# Shaping a helical minibinder against TusB

The starting design is an 85-residue minibinder that lays its second and third helices across a mostly helical face of the target, the sulfurtransferase complex subunit TusB from Buchnera aphidicola. All structures and binding outcomes here come from computation, and none has been measured.

Target sequence: MLHTLMQSPFKTDMTSLLHFLKPADDFLALQDGVLVSFKKNFFLKLLLTSNANLYVLDADLKARGLINKASDSFLKITYKDFISLTKINKIQMNW

Starting design: GPEEELEELEEEFLKELEKNGFDIDILIKLVDKLEKMFEEDIKKKAKKAKNPEEAELLIQKIARPYTKIFNRLFQEFMEYKNKNQ

Predicted complex (target, then binder):
Amino acid sequence: MLHTLMQSPFKTDMTSLLHFLKPADDFLALQDGVLVSFKKNFFLKLLLTSNANLYVLDADLKARGLINKASDSFLKITYKDFISLTKINKIQMNW
Amino acid sequence: GPEEELEELEEEFLKELEKNGFDIDILIKLVDKLEKMFEEDIKKKAKKAKNPEEAELLIQKIARPYTKIFNRLFQEFMEYKNKNQ
Repeated sequence: MLHTLMQSPFKTDMTSLLHFLKPADDFLALQDGVLVSFKKNFFLKLLLTSNANLYVLDADLKARGLINKASDSFLKITYKDFISLTKINKIQMNW
Repeated sequence: GPEEELEELEEEFLKELEKNGFDIDILIKLVDKLEKMFEEDIKKKAKKAKNPEEAELLIQKIARPYTKIFNRLFQEFMEYKNKNQ
């Protein structure tokens, strides 16, 4: 299952997101959602304990000057990688 | 100018996506092409930066219109899929 976060985690029901996020799910942060990938943010530890695959869209980090702030626990992916994730995941949840 | 050029590209890509029935494999091809153009723009324009701070600002400036084009293509793709599922 693919979960996408497009808005700031501080504007999102992260409690519900973390409840539905299962091991081996794909989690992708994009647009303003890239804020969730920051080192030392409150949600990072909770996301890591979910055992989901953690992705962040590289272009959205670049557009916001945030490349160096993202945790190494998030794999930076391309536009092509993102669309490929939507293709292989039968079910997608947008947060 | 460069801004009009990217607006023309956005419309060309969206037209190609529509012509092919919003096929996901066509979308993958288009966004791969968009990514390659983005990387080439960074190479050409950010190399001219005199220091790391200038390079970061140039990369941000270059990236913003590409993220806009991608977001438009993906949004139109998702709207089509939602209407037809």

The binder's second helix runs along the target's Thr78, Tyr79, Lys80, Ile83 and Lys87. Its third helix covers the target's Ala59, Lys62 and Ala63 and sets Phe70 and Phe74 against the target's Phe82 and Ile83. Each candidate is made from, and compared with, the reference, meaning the best design so far. Substitutions are always in the binder.

## The face around the target's Tyr79 and Ile83

What does Glu35→Leu do in the second helix? Predicted binding is far weaker. Glu35 lies against the target's Thr78 and Tyr79 and hydrogen-bonds to the Tyr79 backbone. Leucine's side chain cannot make that bond, which may be why the candidate has no reliable placement on the target.

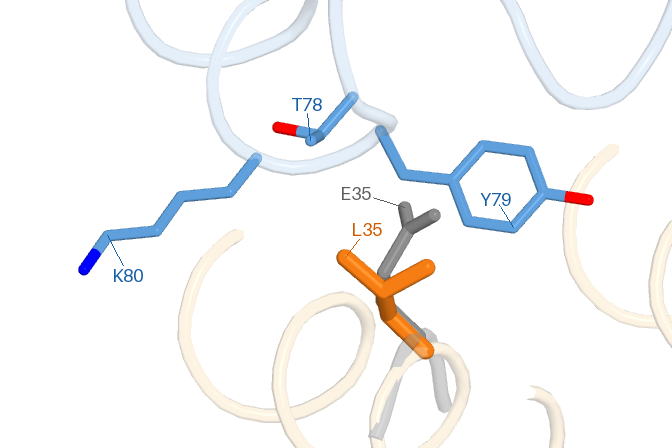
Glu35→Leu, laid onto the earlier pose near the target's Thr78, Tyr79 and Lys80, with the old side chain gray, the new one orange and target residues blue. Only one of the repeated predictions is pictured each time, with dashes for its possible hydrogen bonds; the text counts only contacts that most of the models share.

How does Leu27→Arg fare, earlier in the same helix? Computed binding goes down sharply. Leucine rests on the target's Ile83, whereas arginine finds no lasting partner, and the binder's Leu34 and Tyr66 lose hold of the target's Tyr79. A charged group seems ill suited to this hydrophobic spot.

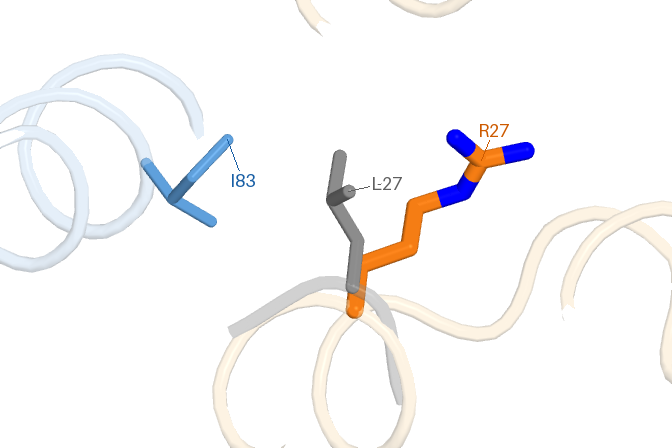
Leu27→Arg beside the target's Ile83.

What about pairing Leu27→Ile with Phe70→Val? The pair is predicted to impair binding severely, and no dependable pose emerges. Both original residues touch the target's Ile83, and Phe70 also meets its Tyr79 and Phe82. Valine probably leaves that patch underfilled, though the two substitutions cannot be judged separately.

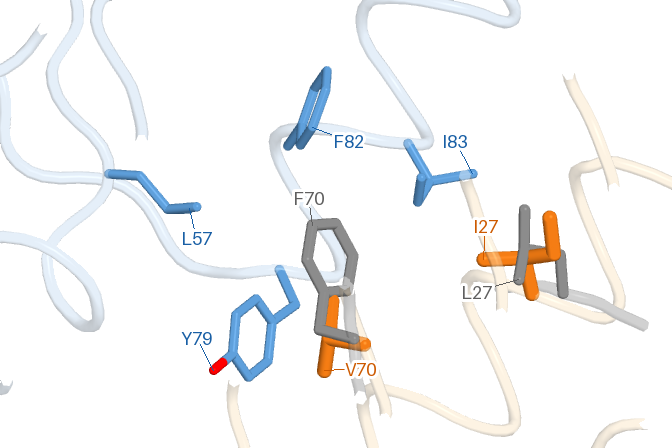
Phe70→Val and Leu27→Ile, laid onto the earlier pose, with the target's Leu57, Tyr79, Phe82 and Ile83.

What follows from Asn71→Asp in the third helix? Predicted binding is stronger, and this candidate becomes the reference. Asparagine only grazes the target's Gln31, while aspartate settles against it. The closer fit may outweigh a drawback, since the new negative charge lies near the target's Asp60.

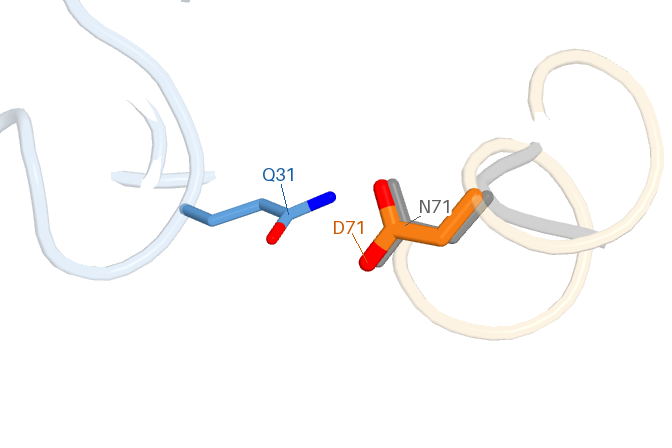
Asn71→Asp next to the target's Gln31.

With Asp71 carried forward, what is the effect of Val31→Tyr? It is predicted to diminish binding greatly. Valine touches the target's Tyr79, and tyrosine reaches its Lys80 and Ile83 as well. Yet the binder's Leu34 and Thr67 lose their contacts with Tyr79, and Phe70 leaves the target's Phe82, suggesting that the ring crowds the surrounding interface.

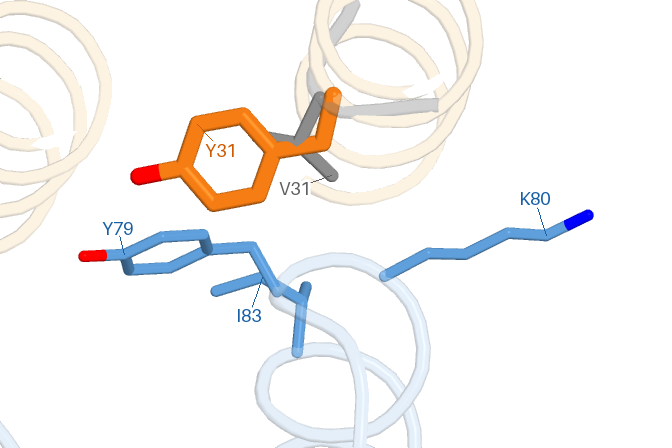
Val31→Tyr among the target's Tyr79, Lys80 and Ile83.

Does Phe77→Tyr, farther along the third helix, matter? Computed binding stays about level, so the reference stands. Neither ring keeps in contact with the target, and the added hydroxyl apparently has nothing there to engage.

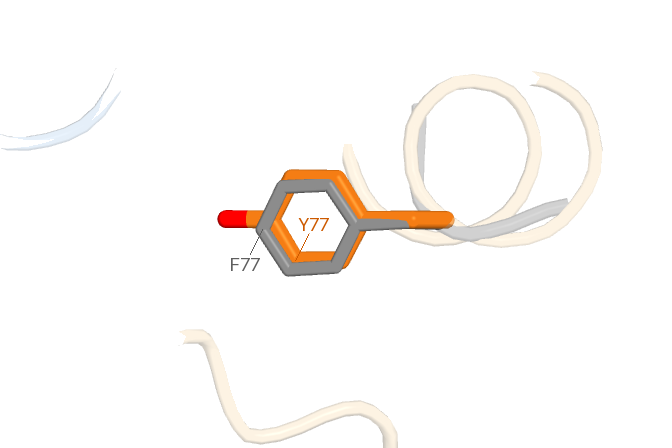
Phe77→Tyr, with no target residue close enough to draw.

How does the design respond to Val31→Ala? Predicted binding is essentially unchanged, and valine stays. Alanine still reaches the target's Tyr79, so a small side chain seems sufficient here.

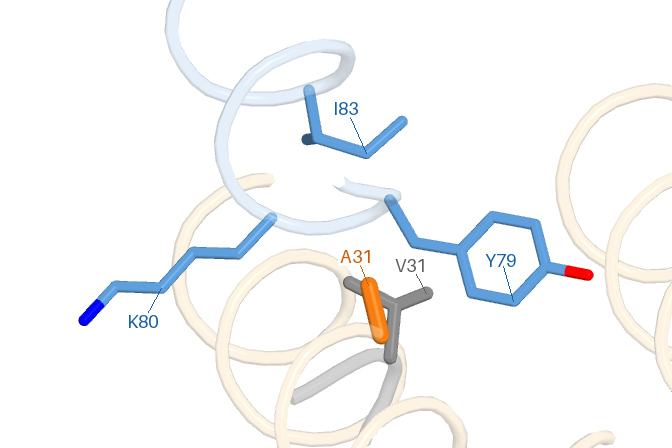
Val31→Ala with the target's Tyr79, Lys80 and Ile83.

## The target's Ala63 patch and the neighbouring face

What comes of combining Leu27→Ala with Gln60→Met? Computed binding goes down. Methionine lies along the target's Ala63, Arg64 and Gly65 just as glutamine does, but alanine falls short of its Ile83. Nearby, the binder's Ile24 loses the target's Ile83 and Lys87, and Asp25 loses its salt bridge to Lys87. That points toward position 27, without clearing the methionine.

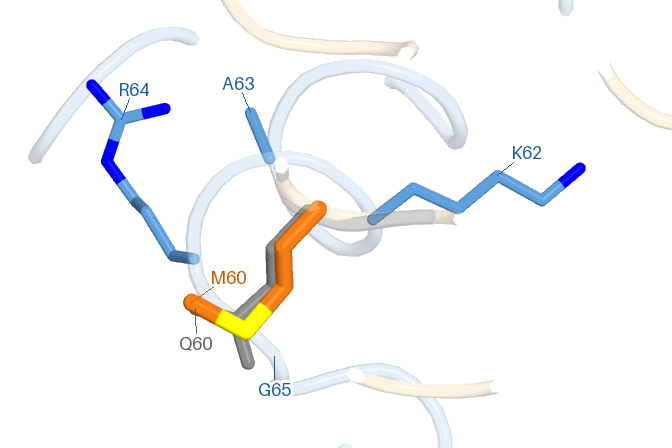
Gln60→Met near the target's Lys62, Ala63, Arg64 and Gly65.

Does Arg64→Lys in the binder's third helix make a difference? Predicted binding hardly moves, and the substitution is not kept. Arginine brushes the target's Ala63 and lysine leans on it more fully, but either long, positive side chain appears to serve.

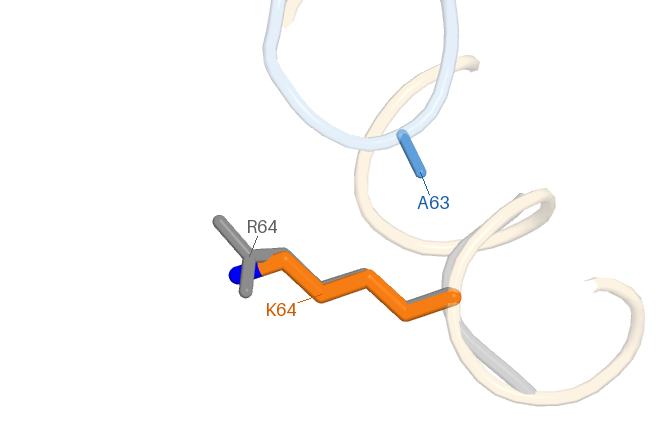
The binder's Arg64→Lys beside the target's Ala63.

What happens with Leu27→Glu and Ala63→Ile together? Predicted binding is much weaker. Glutamate still touches the target's Ile83, but brings a charge to a nonpolar surface. Isoleucine keeps alanine's contacts with the target's Lys62 and Ala63 and adds its Ala59, while the binder's Phe38 loses Ala59 and Lys62. The extra bulk may displace Phe38, although either substitution could be responsible.

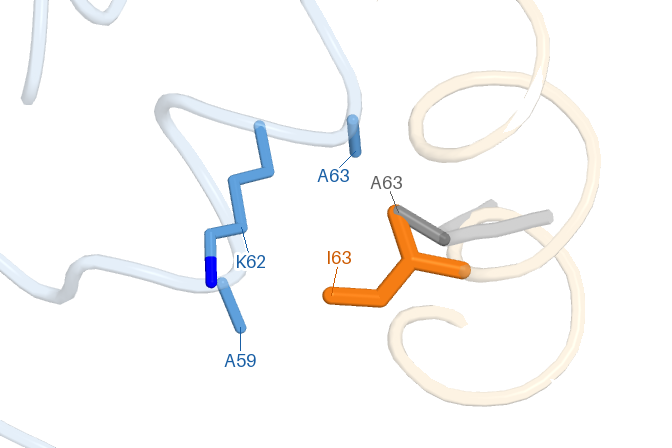
The binder's Ala63→Ile against the target's Ala59, Lys62 and Ala63.

## Along the target helix from Tyr79 to Lys87

What if Asp32→Tyr accompanies Glu35→Ile? Computed binding drops steeply, and the modelled placement becomes uncertain. The pair removes an acid that lies against the target's Lys80 and another that bonds to its Tyr79 backbone. Losing that bond is a plausible cause, but tyrosine may contribute too.

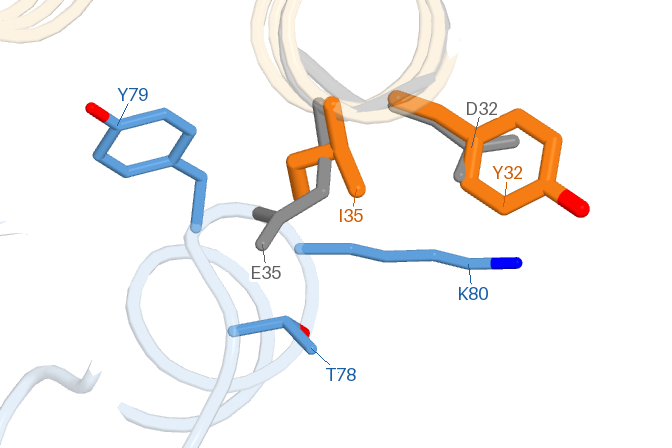
Glu35→Ile and Asp32→Tyr, laid onto the earlier pose by the target's Thr78, Tyr79 and Lys80.

How does the polar but uncharged Glu35→Asn compare? It is predicted to impair binding, though less than leucine does. Asparagine stays against the target's Thr78 and Tyr79, but the backbone hydrogen bond disappears. Tyr79 begins a helix, where exposed backbone NH groups typically welcome a negative charge, so polarity alone may not suffice.

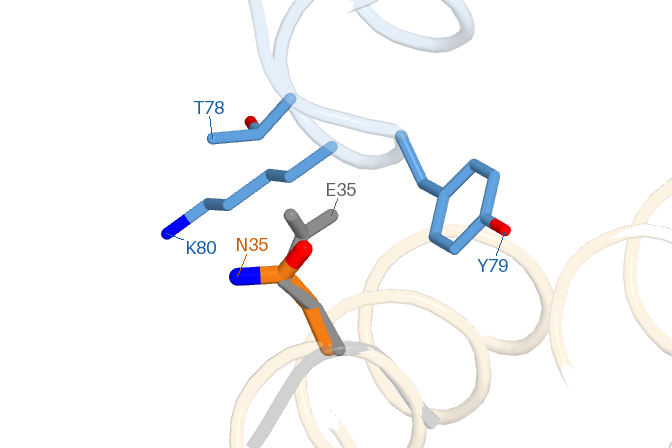
Glu35→Asn near the target's Thr78, Tyr79 and Lys80.

What do Thr67→Pro and Phe74→His do to the design? Predicted binding falls a long way. Threonine touches the target's Ala59, and its backbone hydrogen-bonds to the target's Tyr79; proline loses both interactions and may distort the helix. Histidine keeps the target's Phe82 and Ile83 but gives up its Met6 and Thr86. The binder's Phe70 also slips off Phe82 and Ile83, and the damage cannot be assigned to one substitution.

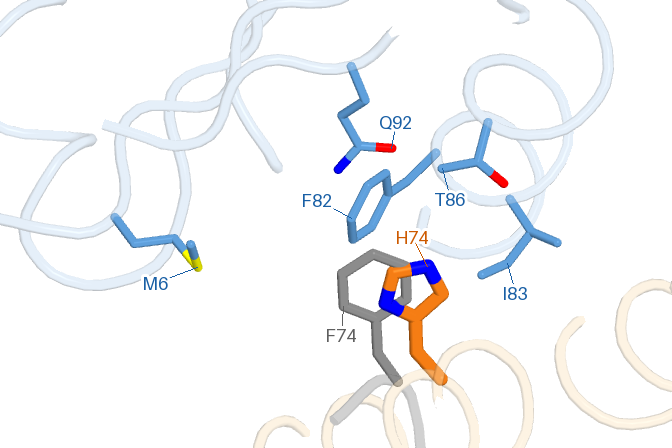
Phe74→His with the target's Met6, Phe82, Ile83, Thr86 and Gln92.

Where do Asp25→Tyr and Phe70→Trp lead? Together they are predicted to diminish binding. Tyrosine touches the target's Lys87 but cannot form aspartate's salt bridge. Tryptophan keeps the target's Tyr79 and trades its Phe82 and Ile83 for Ala59, while the binder's Glu35 loses its backbone bond. The larger ring may fit poorly, but the lost salt bridge could matter as well.

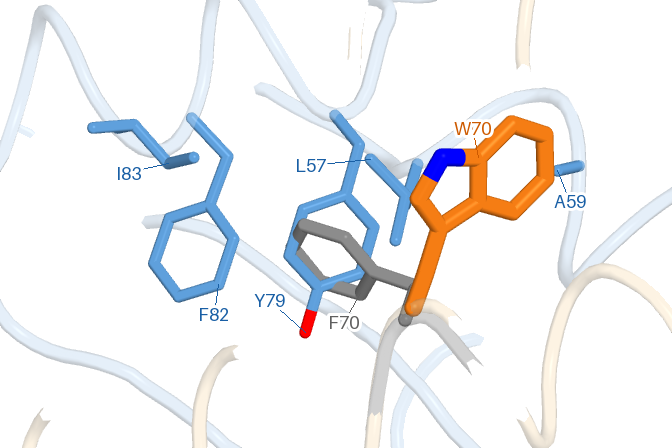
Phe70→Trp among the target's Leu57, Ala59, Tyr79, Phe82 and Ile83.

What does one extra carbon do in Val31→Ile? Computed binding goes down heavily. Isoleucine adds the target's Ile83 to valine's contact with Tyr79, but the binder's Leu27 comes off Ile83, Ile28 leaves the target's Lys80, and the Asp25 salt bridge breaks. As with tyrosine, added bulk seems to push neighbours away.

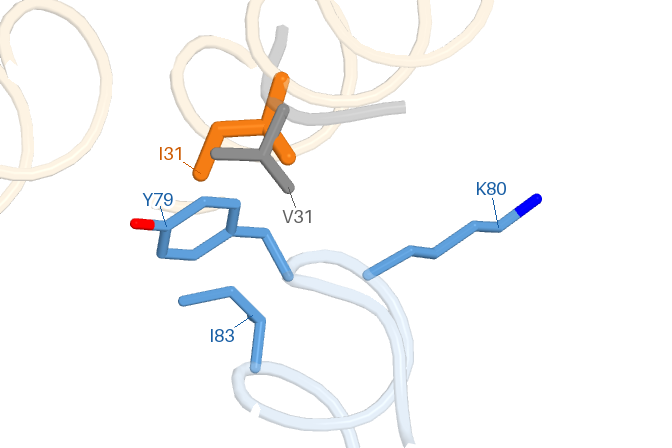
Val31→Ile beside the target's Tyr79, Lys80 and Ile83.

How does Glu35→Leu behave with Asp71 present? Predicted binding is again far weaker. Leucine touches the target's Thr78 but loses Tyr79 and its backbone bond, and the binder's Leu34 also parts from Tyr79. A new salt bridge from the binder's Asp32 to the target's Lys80 apparently cannot compensate.

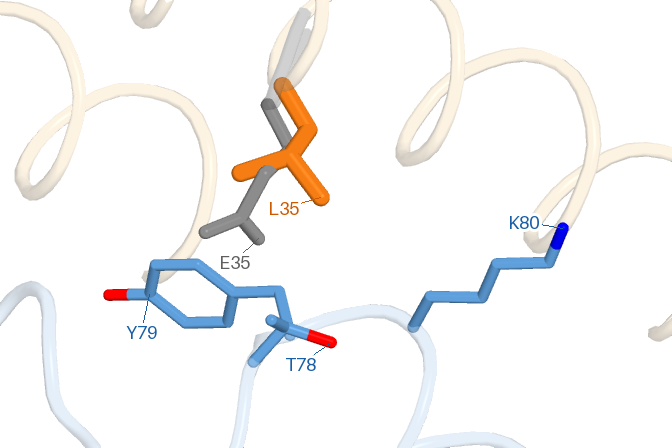
Glu35→Leu in the Asp71 design, with the target's Thr78, Tyr79 and Lys80.

What results from Leu27→Met with Glu35→Asp? The pair is predicted to improve binding, and both substitutions enter the reference. Methionine preserves the hydrophobic contact with the target's Ile83. Aspartate keeps glutamate's contacts and hydrogen-bonds to the backbone of the target's Lys80 as well as Tyr79. The binder's Val31 gains Lys80 and Ile83, and Ile42 reaches the target's Lys62. A shorter acid may draw the helices together, though neither substitution is tested alone.

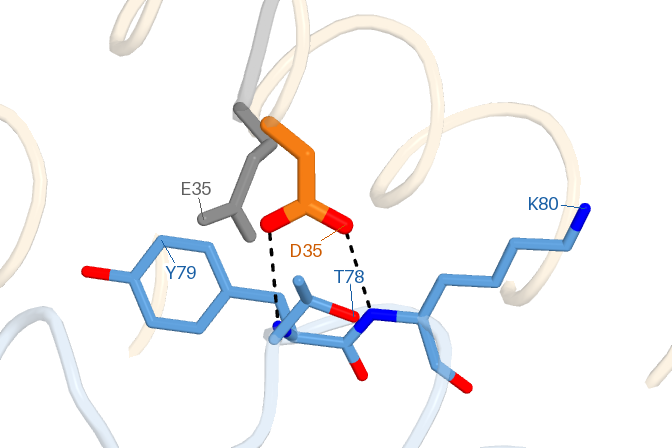
Glu35→Asp at the target's Thr78, Tyr79 and Lys80.

In this new setting, what do Pro2→Ser and Val31→Ala bring? Computed binding is about the same, and neither is kept. Position 2, in the first helix, makes no sustained target contact with either residue. Alanine retains the target's Tyr79 while giving up Lys80 and Ile83, which suggests that those extra valine contacts contribute little.

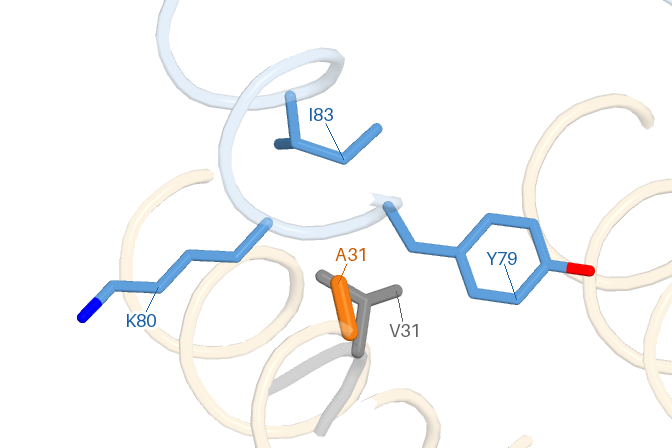
Val31→Ala in the design carrying Met27 and Asp35, near the target's Tyr79, Lys80 and Ile83.

And what of Asp35→Leu with Phe70→Ile? Predicted binding is much weaker, and the binder adopts a different pose. Leucine lacks aspartate's backbone bonds and ends up at the target's Lys62 and Ala63. Isoleucine leaves the target's Phe82 and Ile83 and only skims its Asp60, Ala63 and Tyr79. Both original side chains may help fix the orientation, but their effects are mixed here.

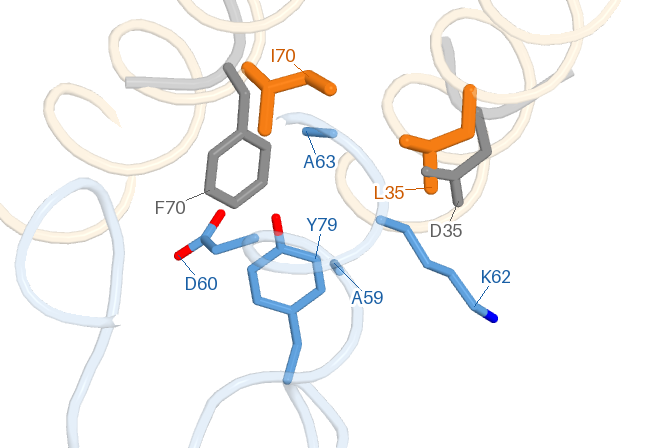
Asp35→Leu and Phe70→Ile, with the old binder laid onto the new pose and the target's Ala59, Asp60, Lys62, Ala63 and Tyr79 drawn.

## The interface as a whole

The best design carries Leu27→Met, Glu35→Asp and Asn71→Asp. Its predicted binding is far stronger than the starting design's, and its interface is modelled with confidence, now including a hydrogen bond from Asp71 to the target's Gln31.

Best design: GPEEELEELEEEFLKELEKNGFDIDIMIKLVDKLDKMFEEDIKKKAKKAKNPEEAELLIQKIARPYTKIFDRLFQEFMEYKNKNQ

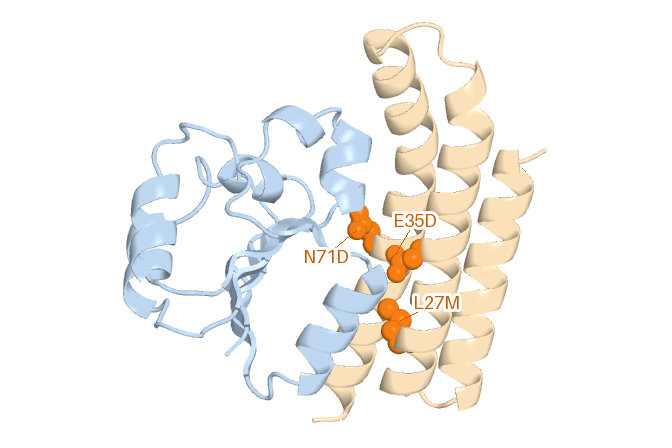
The whole final complex, with the target pale blue, the binder pale orange and the side chains that differ from the start as orange spheres.

The predictions favor an acid at binder position 35, bonding to the target's backbone at Tyr79 and, with aspartate, at Lys80 too. Leucine and asparagine there both lower computed binding. Aspartate is also preferred to asparagine at position 71, facing the target's Gln31.

Against the target's Ile83, the predictions favor leucine or methionine at position 27 and disfavor arginine. Position 31 is best kept to valine or alanine, since isoleucine and tyrosine touch more of the target yet greatly weaken predicted binding. Phe70 and Phe74 cover the hydrophobic patch at the target's Phe82 and Ile83, Ala63 and Thr67 sit close to its Lys62 and Ala59 respectively, and Asp25 pairs with its Lys87. Keeping these is the cautious reading, because they are only replaced in pairs of substitutions, each predicted to impair binding. Binder positions 2, 64 and 77 appear tolerant of the changes tried. Overall, the predictions favor a close hydrophobic fit held by well-placed acids, without extra bulk between the helices.